Designing a nanobody against the Trichuris molybdopterin synthase sulfur carrier subunit

The target is the sulfur carrier subunit of molybdopterin synthase from Trichuris, and the binder is a 116-residue nanobody. All structures and binding effects described here come from computation, not measurement.

Target sequence: MDVDASTEQSQIFVKLLFFASARELAHCSSVRLPISIQAAHRKLTGGELKAFIVERFPRLTSIAESCLLAVALNYVDTDDSVELYDGVEVALIPPISGG

Starting nanobody: QVQLQESGGGLVQAGGSLRLSCAASGNIGSNFLLGWYRQAPGKEREFVAGIGRRGTRYADSVKGRFTISRDNAKNTVYLQMNSLKPEDTAVYYCAAFHLLEPSSYWGQGTQVTVSS

Co-folded model of the target and the binder:
């Protein structure tokens, strides 16, 4: 059995949360989304993070532009830099009500 | 469970002001994103303003005219609406989004009518 004390974490996991129609399109209310350490350190913008999410959940394409994005209980605009770390909550909230 | 109740709506002339309040039953402290939405007749409900742990966000149509705020001691969220226009006429809903469950909570709405 190998013991590898030098293994570095190559990715973090964000807790991705879907509300309203995003939940319906994603077919789940939450998921752990892996993000490479390099991407997390780049300080993505809100727009880049949203694009990354849509790449992994193409069913969201139809609502993506209009969705509100929140990271760690803060609303994030398209040009805002986001801080990502393991376990951070990332919420997609369509502006149109779905209950 | 959180219950939300809006108040402060009414009839106002264009150019006027109103302040909406949203009282919550239950602690809406550190785990909620809070916001205001509105729905005009025949239209879908749309985002107006939101407030998180830090900072706020506004729909473009209300920037500079509306201000969202919160009073944690009173467990209440406010929407100060200035320079009102007829196109602001809608039922205004308070919303709270709990990120840990996740879950969303909505008030029953309060009517705002802006006359020309």
């Amino acid at each position: 059995m190998d013991v590898d004390a030098s293994t570095e974490q190559s990715q973090i996991f964000v807790k991705l949360l879907f509300f309203a129609s995003a939940r319906e399109l994603a077919h789940c209310s939450s998921v752990r989304l892996p993000i490479s350490i390099q991407a997390a350190h780049r300080k993505l913008t809100g727009g880049e993070l949203k694009a990354f999410i849509v790449e992994r959940f193409p069913r969201l394409t139809s609502i993506a532009e209009s969705c509100l994005l929140a990271v760690a209980l803060n609303y994030v605009d398209t040009d805002d830099s986001v801080e990502l770390y393991d376990g951070v909550e990332v919420a997609l909230i369509p502006p149109i009500s779905g209950g | 469970q959180v219950q939300l109740q809006e108040s402060g709506g009414g009839l106002v002339q264009a150019g006027g002001s109103l302040r909406l309040s949203c009282a919550a039953s239950g602690n809406i402290g550190s785990n909620f994103l809070l916001g205001w939405y509105r729905q005009a007749p025949g239209k879908e409900r749309e985002f107006v303003a939101g407030i998180g742990r830090r900072g706020t966000r506004y729909a473009d149509s209300v920037k500079g005219r509306f201000t969202i705020s919160r009073d944690n001691a009173k467990n209440t969220v406010y929407l100060q609406m200035n320079s009102l226009k007829p196109e602001d006429t809608a039922v205004y809903y308070c919303a709270a989004f709990h990120l840990l469950e996740p879950s969303s909570y909505w008030g029953q709405g309060t009517q705002v009518t802006v006359s020309s």

Residues are numbered sequentially along each chain, not by an antibody scheme. In the starting design, CDR1 and CDR2 lie along the target's Leu73, Asn74 and Tyr75, and the binder's Arg57 forms a salt bridge with target Asp77. From CDR3, Phe97, Leu99 and Pro102 cover a hydrophobic strand surface made of the target's Leu17, Phe19 and Ile93. Framework residues meet the target's tail, from Pro95 to Ser97.

Every mutation is in the binder. Each variant is built on and compared with the reference, the best design so far, which is initially the starting design.

1. Changing arginine 53 to leucine in CDR2 and proline 102 to tyrosine in CDR3 makes predicted binding weaker. Leu53 keeps the backbone hydrogen bond to target Leu73 and adds one to Asn74. Tyr102 reaches the target's Lys15 and Ser30 but gives up Phe19, while binder Leu33 loses target Asn74. Leaving the hydrophobic Phe19 may be the cost, though the mutations are not separated. Neither is kept.

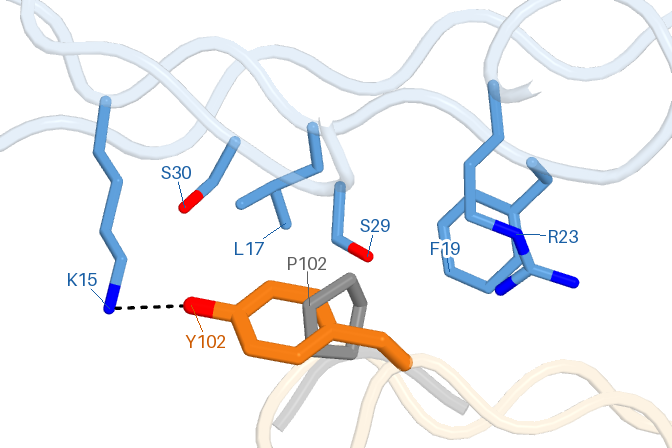
Proline 102 to tyrosine near target Lys15, Leu17, Phe19 and Ser30, with the old side chain gray, the new one orange and target residues blue. Each close-up shows one of several predicted models, with close polar atoms joined by dashes; the description keeps to bonds found in a majority of the models.

2. For phenylalanine 97 to methionine, the model reports essentially unaltered binding. The flexible methionine lies against target Phe19 and Ile93 as the ring does, suggesting that this CDR3 position need not be aromatic. Hydrogen bonds from the binder to target Tyr75 and Val76 disappear without evident cost. Phe97 stays.

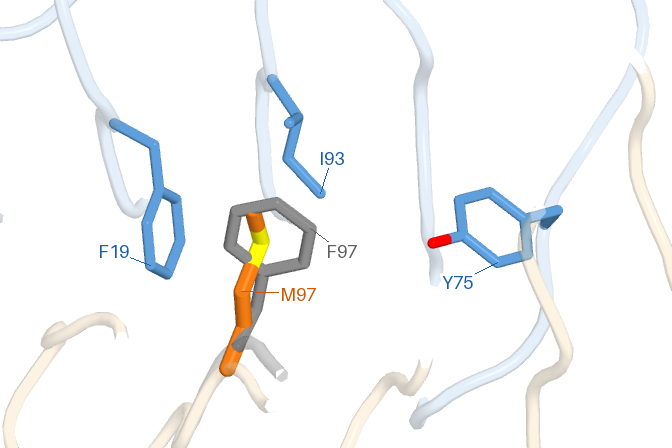
Phenylalanine 97 to methionine, with target Phe19, Tyr75 and Ile93.

3. Isoleucine 51 to tryptophan with leucine 100 to arginine: predicted binding holds steady versus the reference. CDR2 position 51 only grazes target Tyr75 with either side chain. In CDR3, Leu100 brushes target Lys15, and Arg100 finds no lasting partner. Both positions seem too peripheral for the added bulk or charge to matter, and the reference is unchanged.

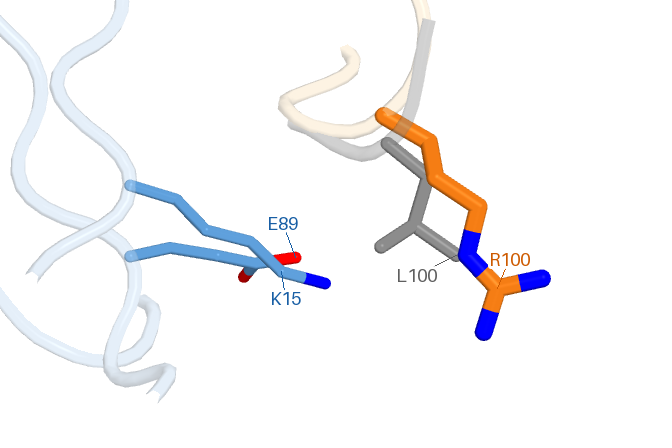
Leucine 100 to arginine, with target Lys15 and Glu89.

4. Under leucine 100 to phenylalanine, expected affinity stays about level. The ring has the same marginal contact with target Lys15 as leucine. A larger hydrophobic group presumably helps only when it has a surface to bury against, and Leu100 remains.

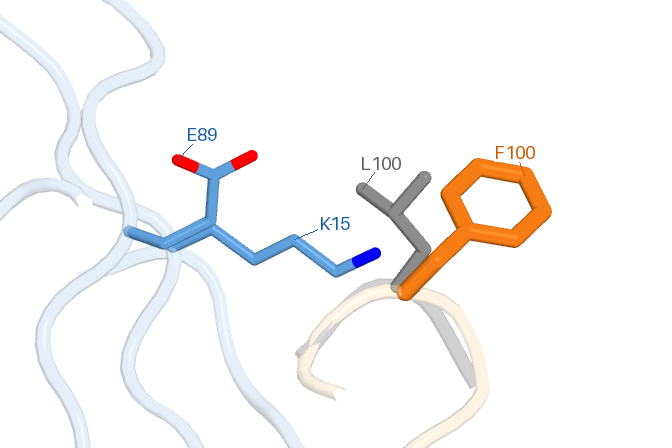
Leucine 100 to phenylalanine, with target Lys15 and Glu89.

5. When arginine 53 to lysine and phenylalanine 97 to valine are introduced, the modelled complex is weaker. Lys53 preserves the packing and backbone bond with target Leu73. The short Val97 still meets target Phe19 but no longer reaches Ile93, and binder Pro102 loses target Ser29. Poorer hydrophobic coverage is a plausible cause, although valine is not tested alone. The pair is dropped.

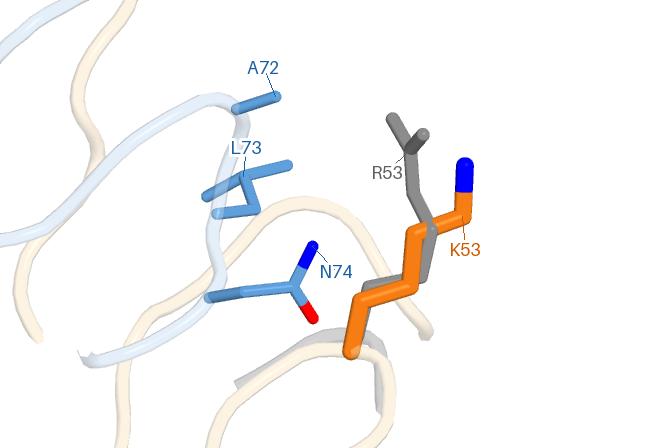
Arginine 53 to lysine, with target Ala72, Leu73 and Asn74.

6. Changing glycine 55 to arginine and arginine 57 to lysine, both in CDR2, makes predicted binding stronger. Gly55 has no steady contact, whereas Arg55 rests against target Asn74, adds a backbone hydrogen bond with it and forms a salt bridge with Asp80. Lys57 gives up the hydrogen bond to target Val76 but retains the Asp77 salt bridge and the packing against Leu68 and Tyr75. Each of these aspartates now has a positive partner, which likely explains the gain, though credit belongs to the pair. This variant becomes the reference.

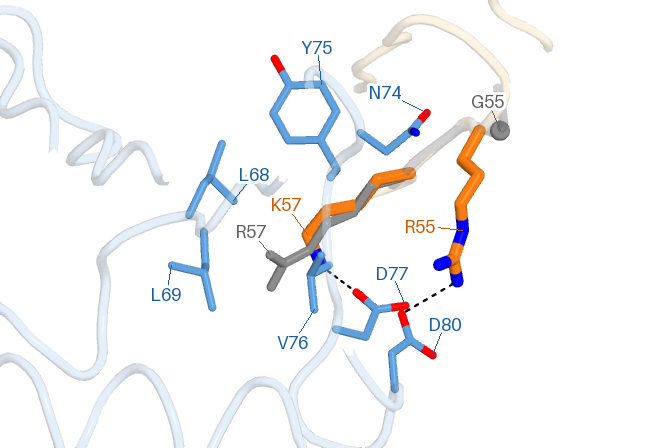
Glycine 55 to arginine and arginine 57 to lysine, with target Asn74, Tyr75, Asp77 and Asp80.

7. For arginine 55 to tyrosine with phenylalanine 97 to isoleucine, the model reports greatly impaired binding. Tyr55 holds on to target Asn74 but, being uncharged, loses the salt bridge with Asp80. Ile97 still contacts target Phe19 and Ile93, yet binder Pro102 loses target Leu17 and its hydrogen bond to Arg23. The missing charge and a disturbed CDR3 may both contribute, and new contacts elsewhere do not compensate. Neither mutation is retained.

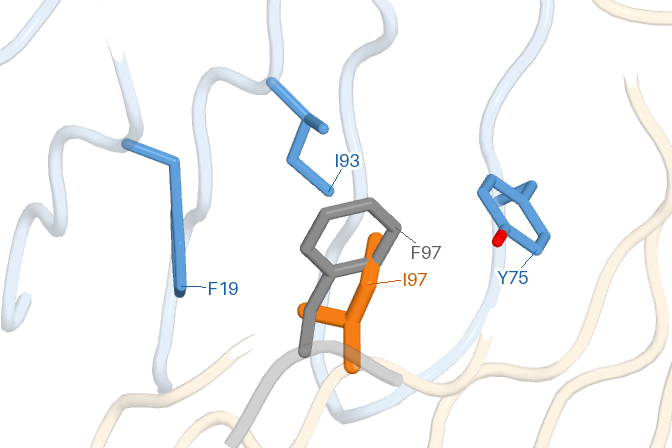
Phenylalanine 97 to isoleucine, with target Phe19, Tyr75 and Ile93.

8. Glycine 50 to valine: predicted binding deteriorates sharply versus the reference. Gly50, in CDR2, sits just within reach of target Tyr75. With valine, the model cannot place the nanobody reliably, so there are no new contacts to interpret. A branched side chain may crowd the space that Tyr75 needs, or distort the binder itself. Glycine stays.

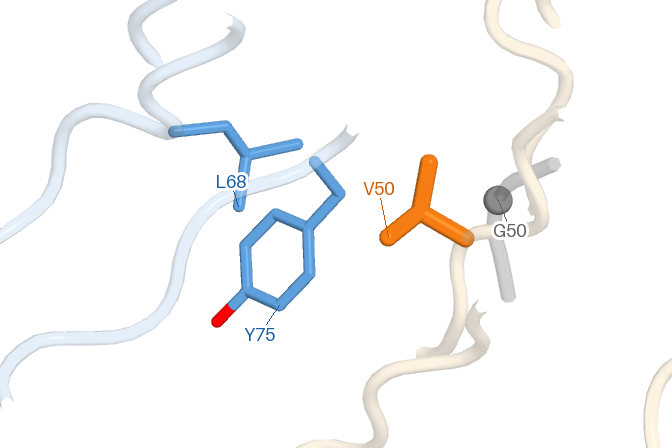
Glycine 50 to valine, with target Leu68 and Tyr75.

9. Under arginine 54 to histidine and phenylalanine 97 to valine, expected affinity goes down. His54, in CDR2, keeps the backbone hydrogen bond with target Asn74. Val97 again falls short of target Ile93, and binder Pro102 loses its bond to target Arg23. A second decline with valine strengthens the suspicion that it fills this site poorly, without isolating it. The reference stands.

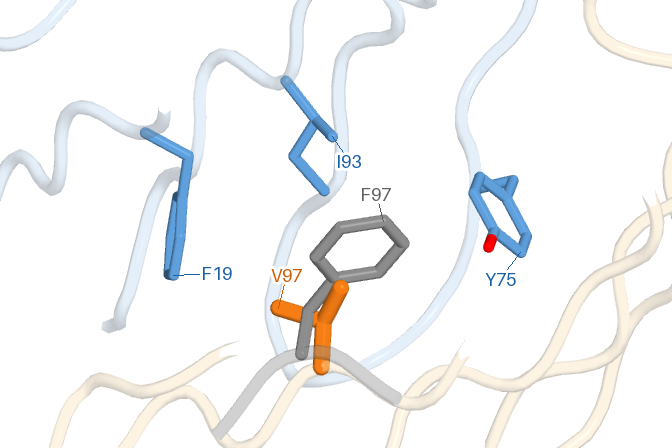
Phenylalanine 97 to valine, with target Phe19, Tyr75 and Ile93.

10. When arginine 53 to isoleucine is introduced, the modelled complex is about as tight as before. Like arginine in the current reference, isoleucine lies against target Leu73 and makes backbone hydrogen bonds with Leu73 and Asn74. The position appears to work through its main chain and nonpolar atoms, with little need for charge. Arg53 is retained.

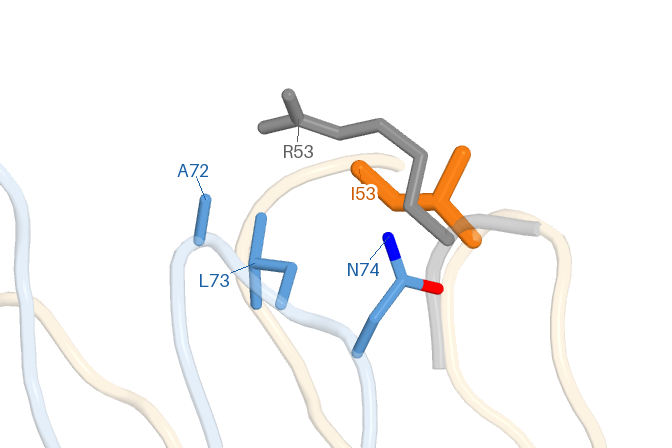
Arginine 53 to isoleucine, with target Ala72, Leu73 and Asn74.

11. Changing leucine 99 to phenylalanine makes predicted binding stronger. The ring keeps leucine's contacts with target Leu17, Phe19 and Leu73 and extends to Glu89 and Ala91. Framework Phe47 also gains target Tyr75. Phenylalanine seems to fill this largely hydrophobic patch more completely while leaving the existing packing intact. It is carried forward in the new reference.

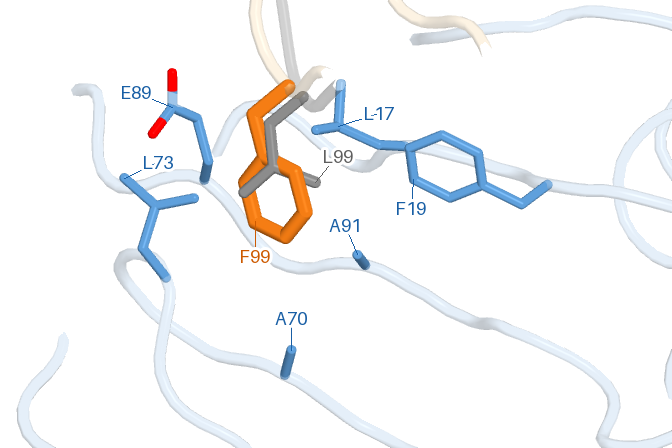
Leucine 99 to phenylalanine, with target Leu17, Phe19, Leu73, Glu89 and Ala91.

12. For phenylalanine 32 to tyrosine, the model reports no real change in binding. Either ring at this CDR1 position only skims target Leu73, and the added hydroxyl finds no partner on the target. The mutation is not adopted.

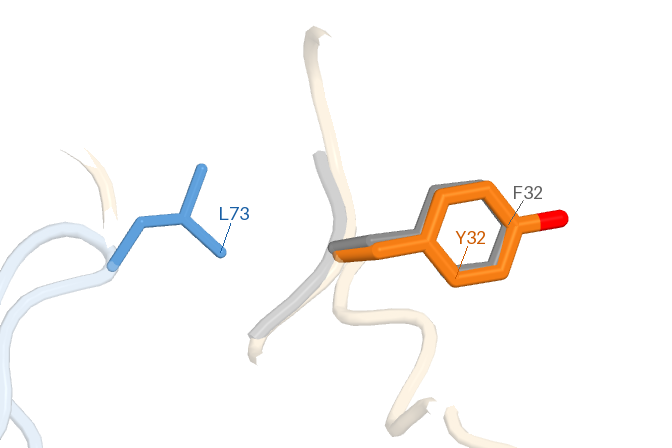
Phenylalanine 32 to tyrosine, with target Leu73.

13. Arginine 53 to proline with phenylalanine 99 to tryptophan: predicted binding deteriorates versus the reference. Proline, which has no backbone NH to donate, loses the hydrogen bonds with target Leu73 and Asn74. Trp99 spreads onto the target's Ala70, Val71 and Ala72 and hydrogen bonds to Glu89, but leaves Phe19. Binder Leu33 and Phe47 lose contacts too. Either mutation could be responsible, so the broader reach of tryptophan is no evidence of a better fit. Both are discarded.

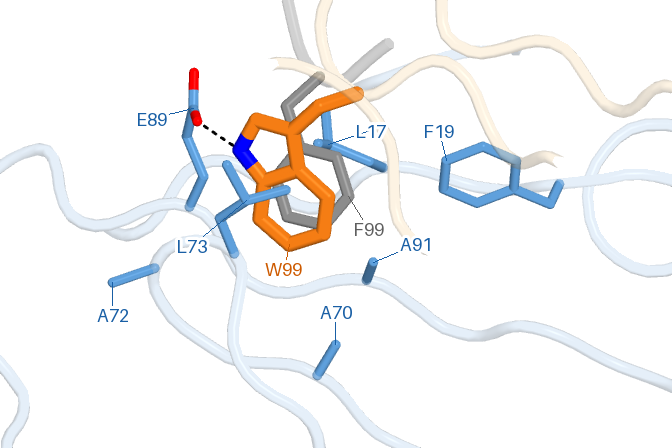
Phenylalanine 99 to tryptophan, with target Phe19, Ala70, Ala72 and Glu89.

14. Under asparagine 31 to lysine, expected affinity holds steady. This CDR1 residue has only glancing contact with target Leu73 before and after, and the new charge forms no salt bridge with the target. Asn31 stays.

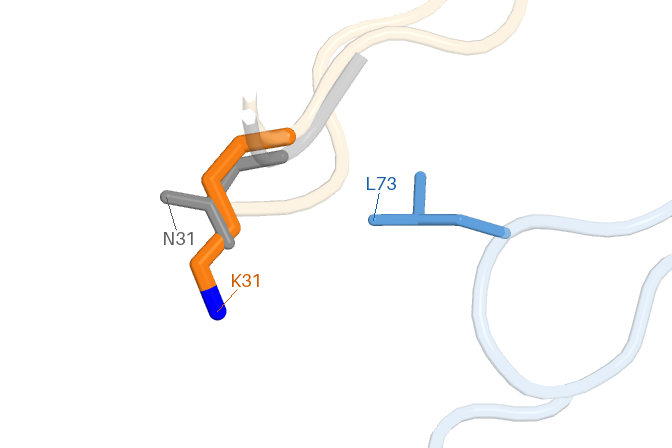
Asparagine 31 to lysine, with target Leu73.

15. When proline 102 to valine is introduced, the modelled complex is tighter. Valine keeps the contacts with target Phe19 and Ser29 and the backbone hydrogen bond to Arg23. It also reaches target Leu17, which proline no longer does in the current reference. A compact hydrophobic side chain apparently covers Leu17 and Phe19 together, whereas the tyrosine of variant 1 leaves Phe19. Release from proline's backbone constraint may help as well. This variant becomes the reference.

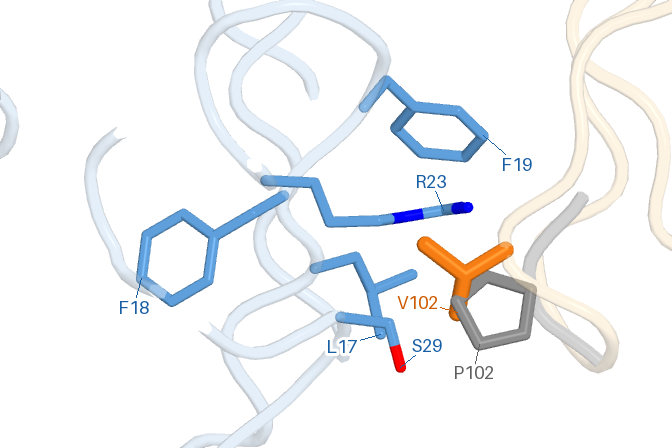
Proline 102 to valine, with target Leu17, Phe19, Arg23 and Ser29.

16. Changing glutamate 101 to aspartate leaves predicted binding about the same. Glu101, in CDR3, has no persistent target contact, and aspartate makes only a faint one with target Arg23. The charges are complementary, but no salt bridge forms, and glutamate is kept.

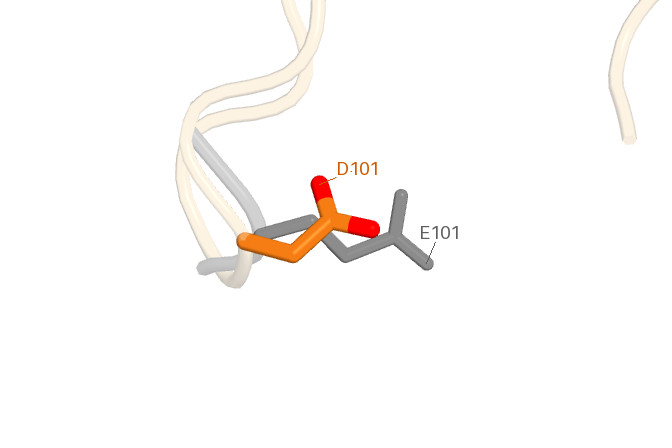
Glutamate 101 to aspartate, with no target residue close enough to be drawn.

17. For asparagine 31 to isoleucine, the model reports essentially unaltered binding. Isoleucine stays at the fringe of target Leu73, and binder Lys57 picks up target Leu68 without clear benefit. With polar, charged and hydrophobic residues faring alike, position 31 seems to contribute little. The reference is unchanged.

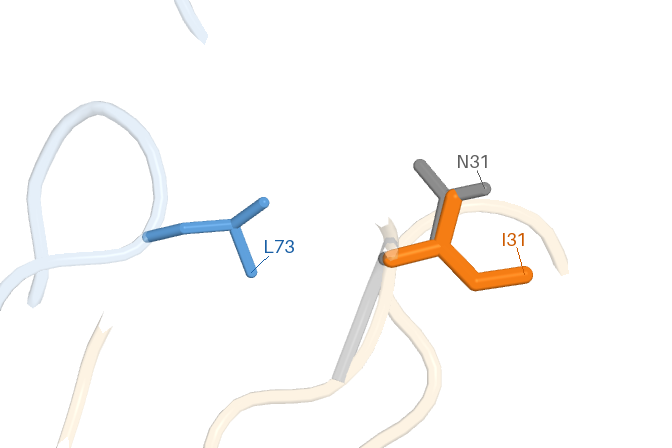
Asparagine 31 to isoleucine, with target Leu73.

The best design overall is variant 15, which carries glycine 55 to arginine, arginine 57 to lysine, leucine 99 to phenylalanine and proline 102 to valine. It is predicted to bind far better than the starting design, and its interface is modelled with confidence.

Final nanobody: QVQLQESGGGLVQAGGSLRLSCAASGNIGSNFLLGWYRQAPGKEREFVAGIGRRRTKYADSVKGRFTISRDNAKNTVYLQMNSLKPEDTAVYYCAAFHFLEVSSYWGQGTQVTVSS

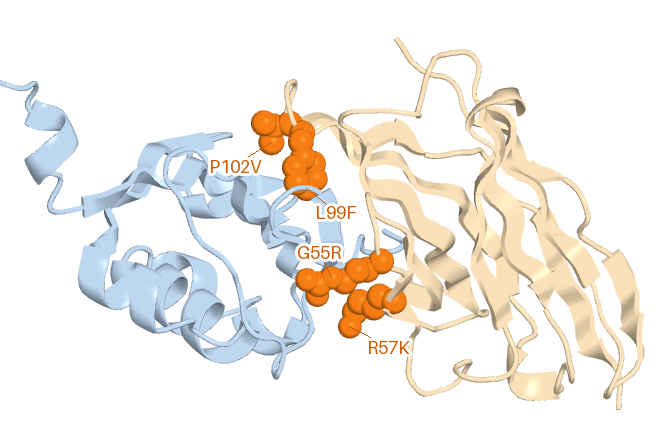
The final complex, with the target pale blue, the binder pale orange and the side chains that differ from the start as orange spheres.

Against this target, the predictions favor hydrophobic coverage from CDR3, centered on the target's Leu17 and Phe19. That means phenylalanine at binder position 99, a compact valine at 102, and phenylalanine or methionine at 97, long enough to reach target Ile93. In CDR2, they favor positive side chains, Arg55 and Lys57, opposite target Asp80 and Asp77. Backbone hydrogen bonds from binder positions 34 and 53 to 55 hold the target's Leu73 to Tyr75, supported by packing from binder Leu33 and Phe47. Framework Arg45 and Trp106 meet target Ile96.

The clearest thing to avoid, by these predictions, is valine in place of the binder's Gly50. Valine or isoleucine at 97, proline at 53, tyrosine at 55 or 102 and tryptophan at 99 also warrant caution, though each appears only alongside another mutation. The substitutions tried at peripheral binder positions 31, 32, 51, 100 and 101 bring no predicted gain.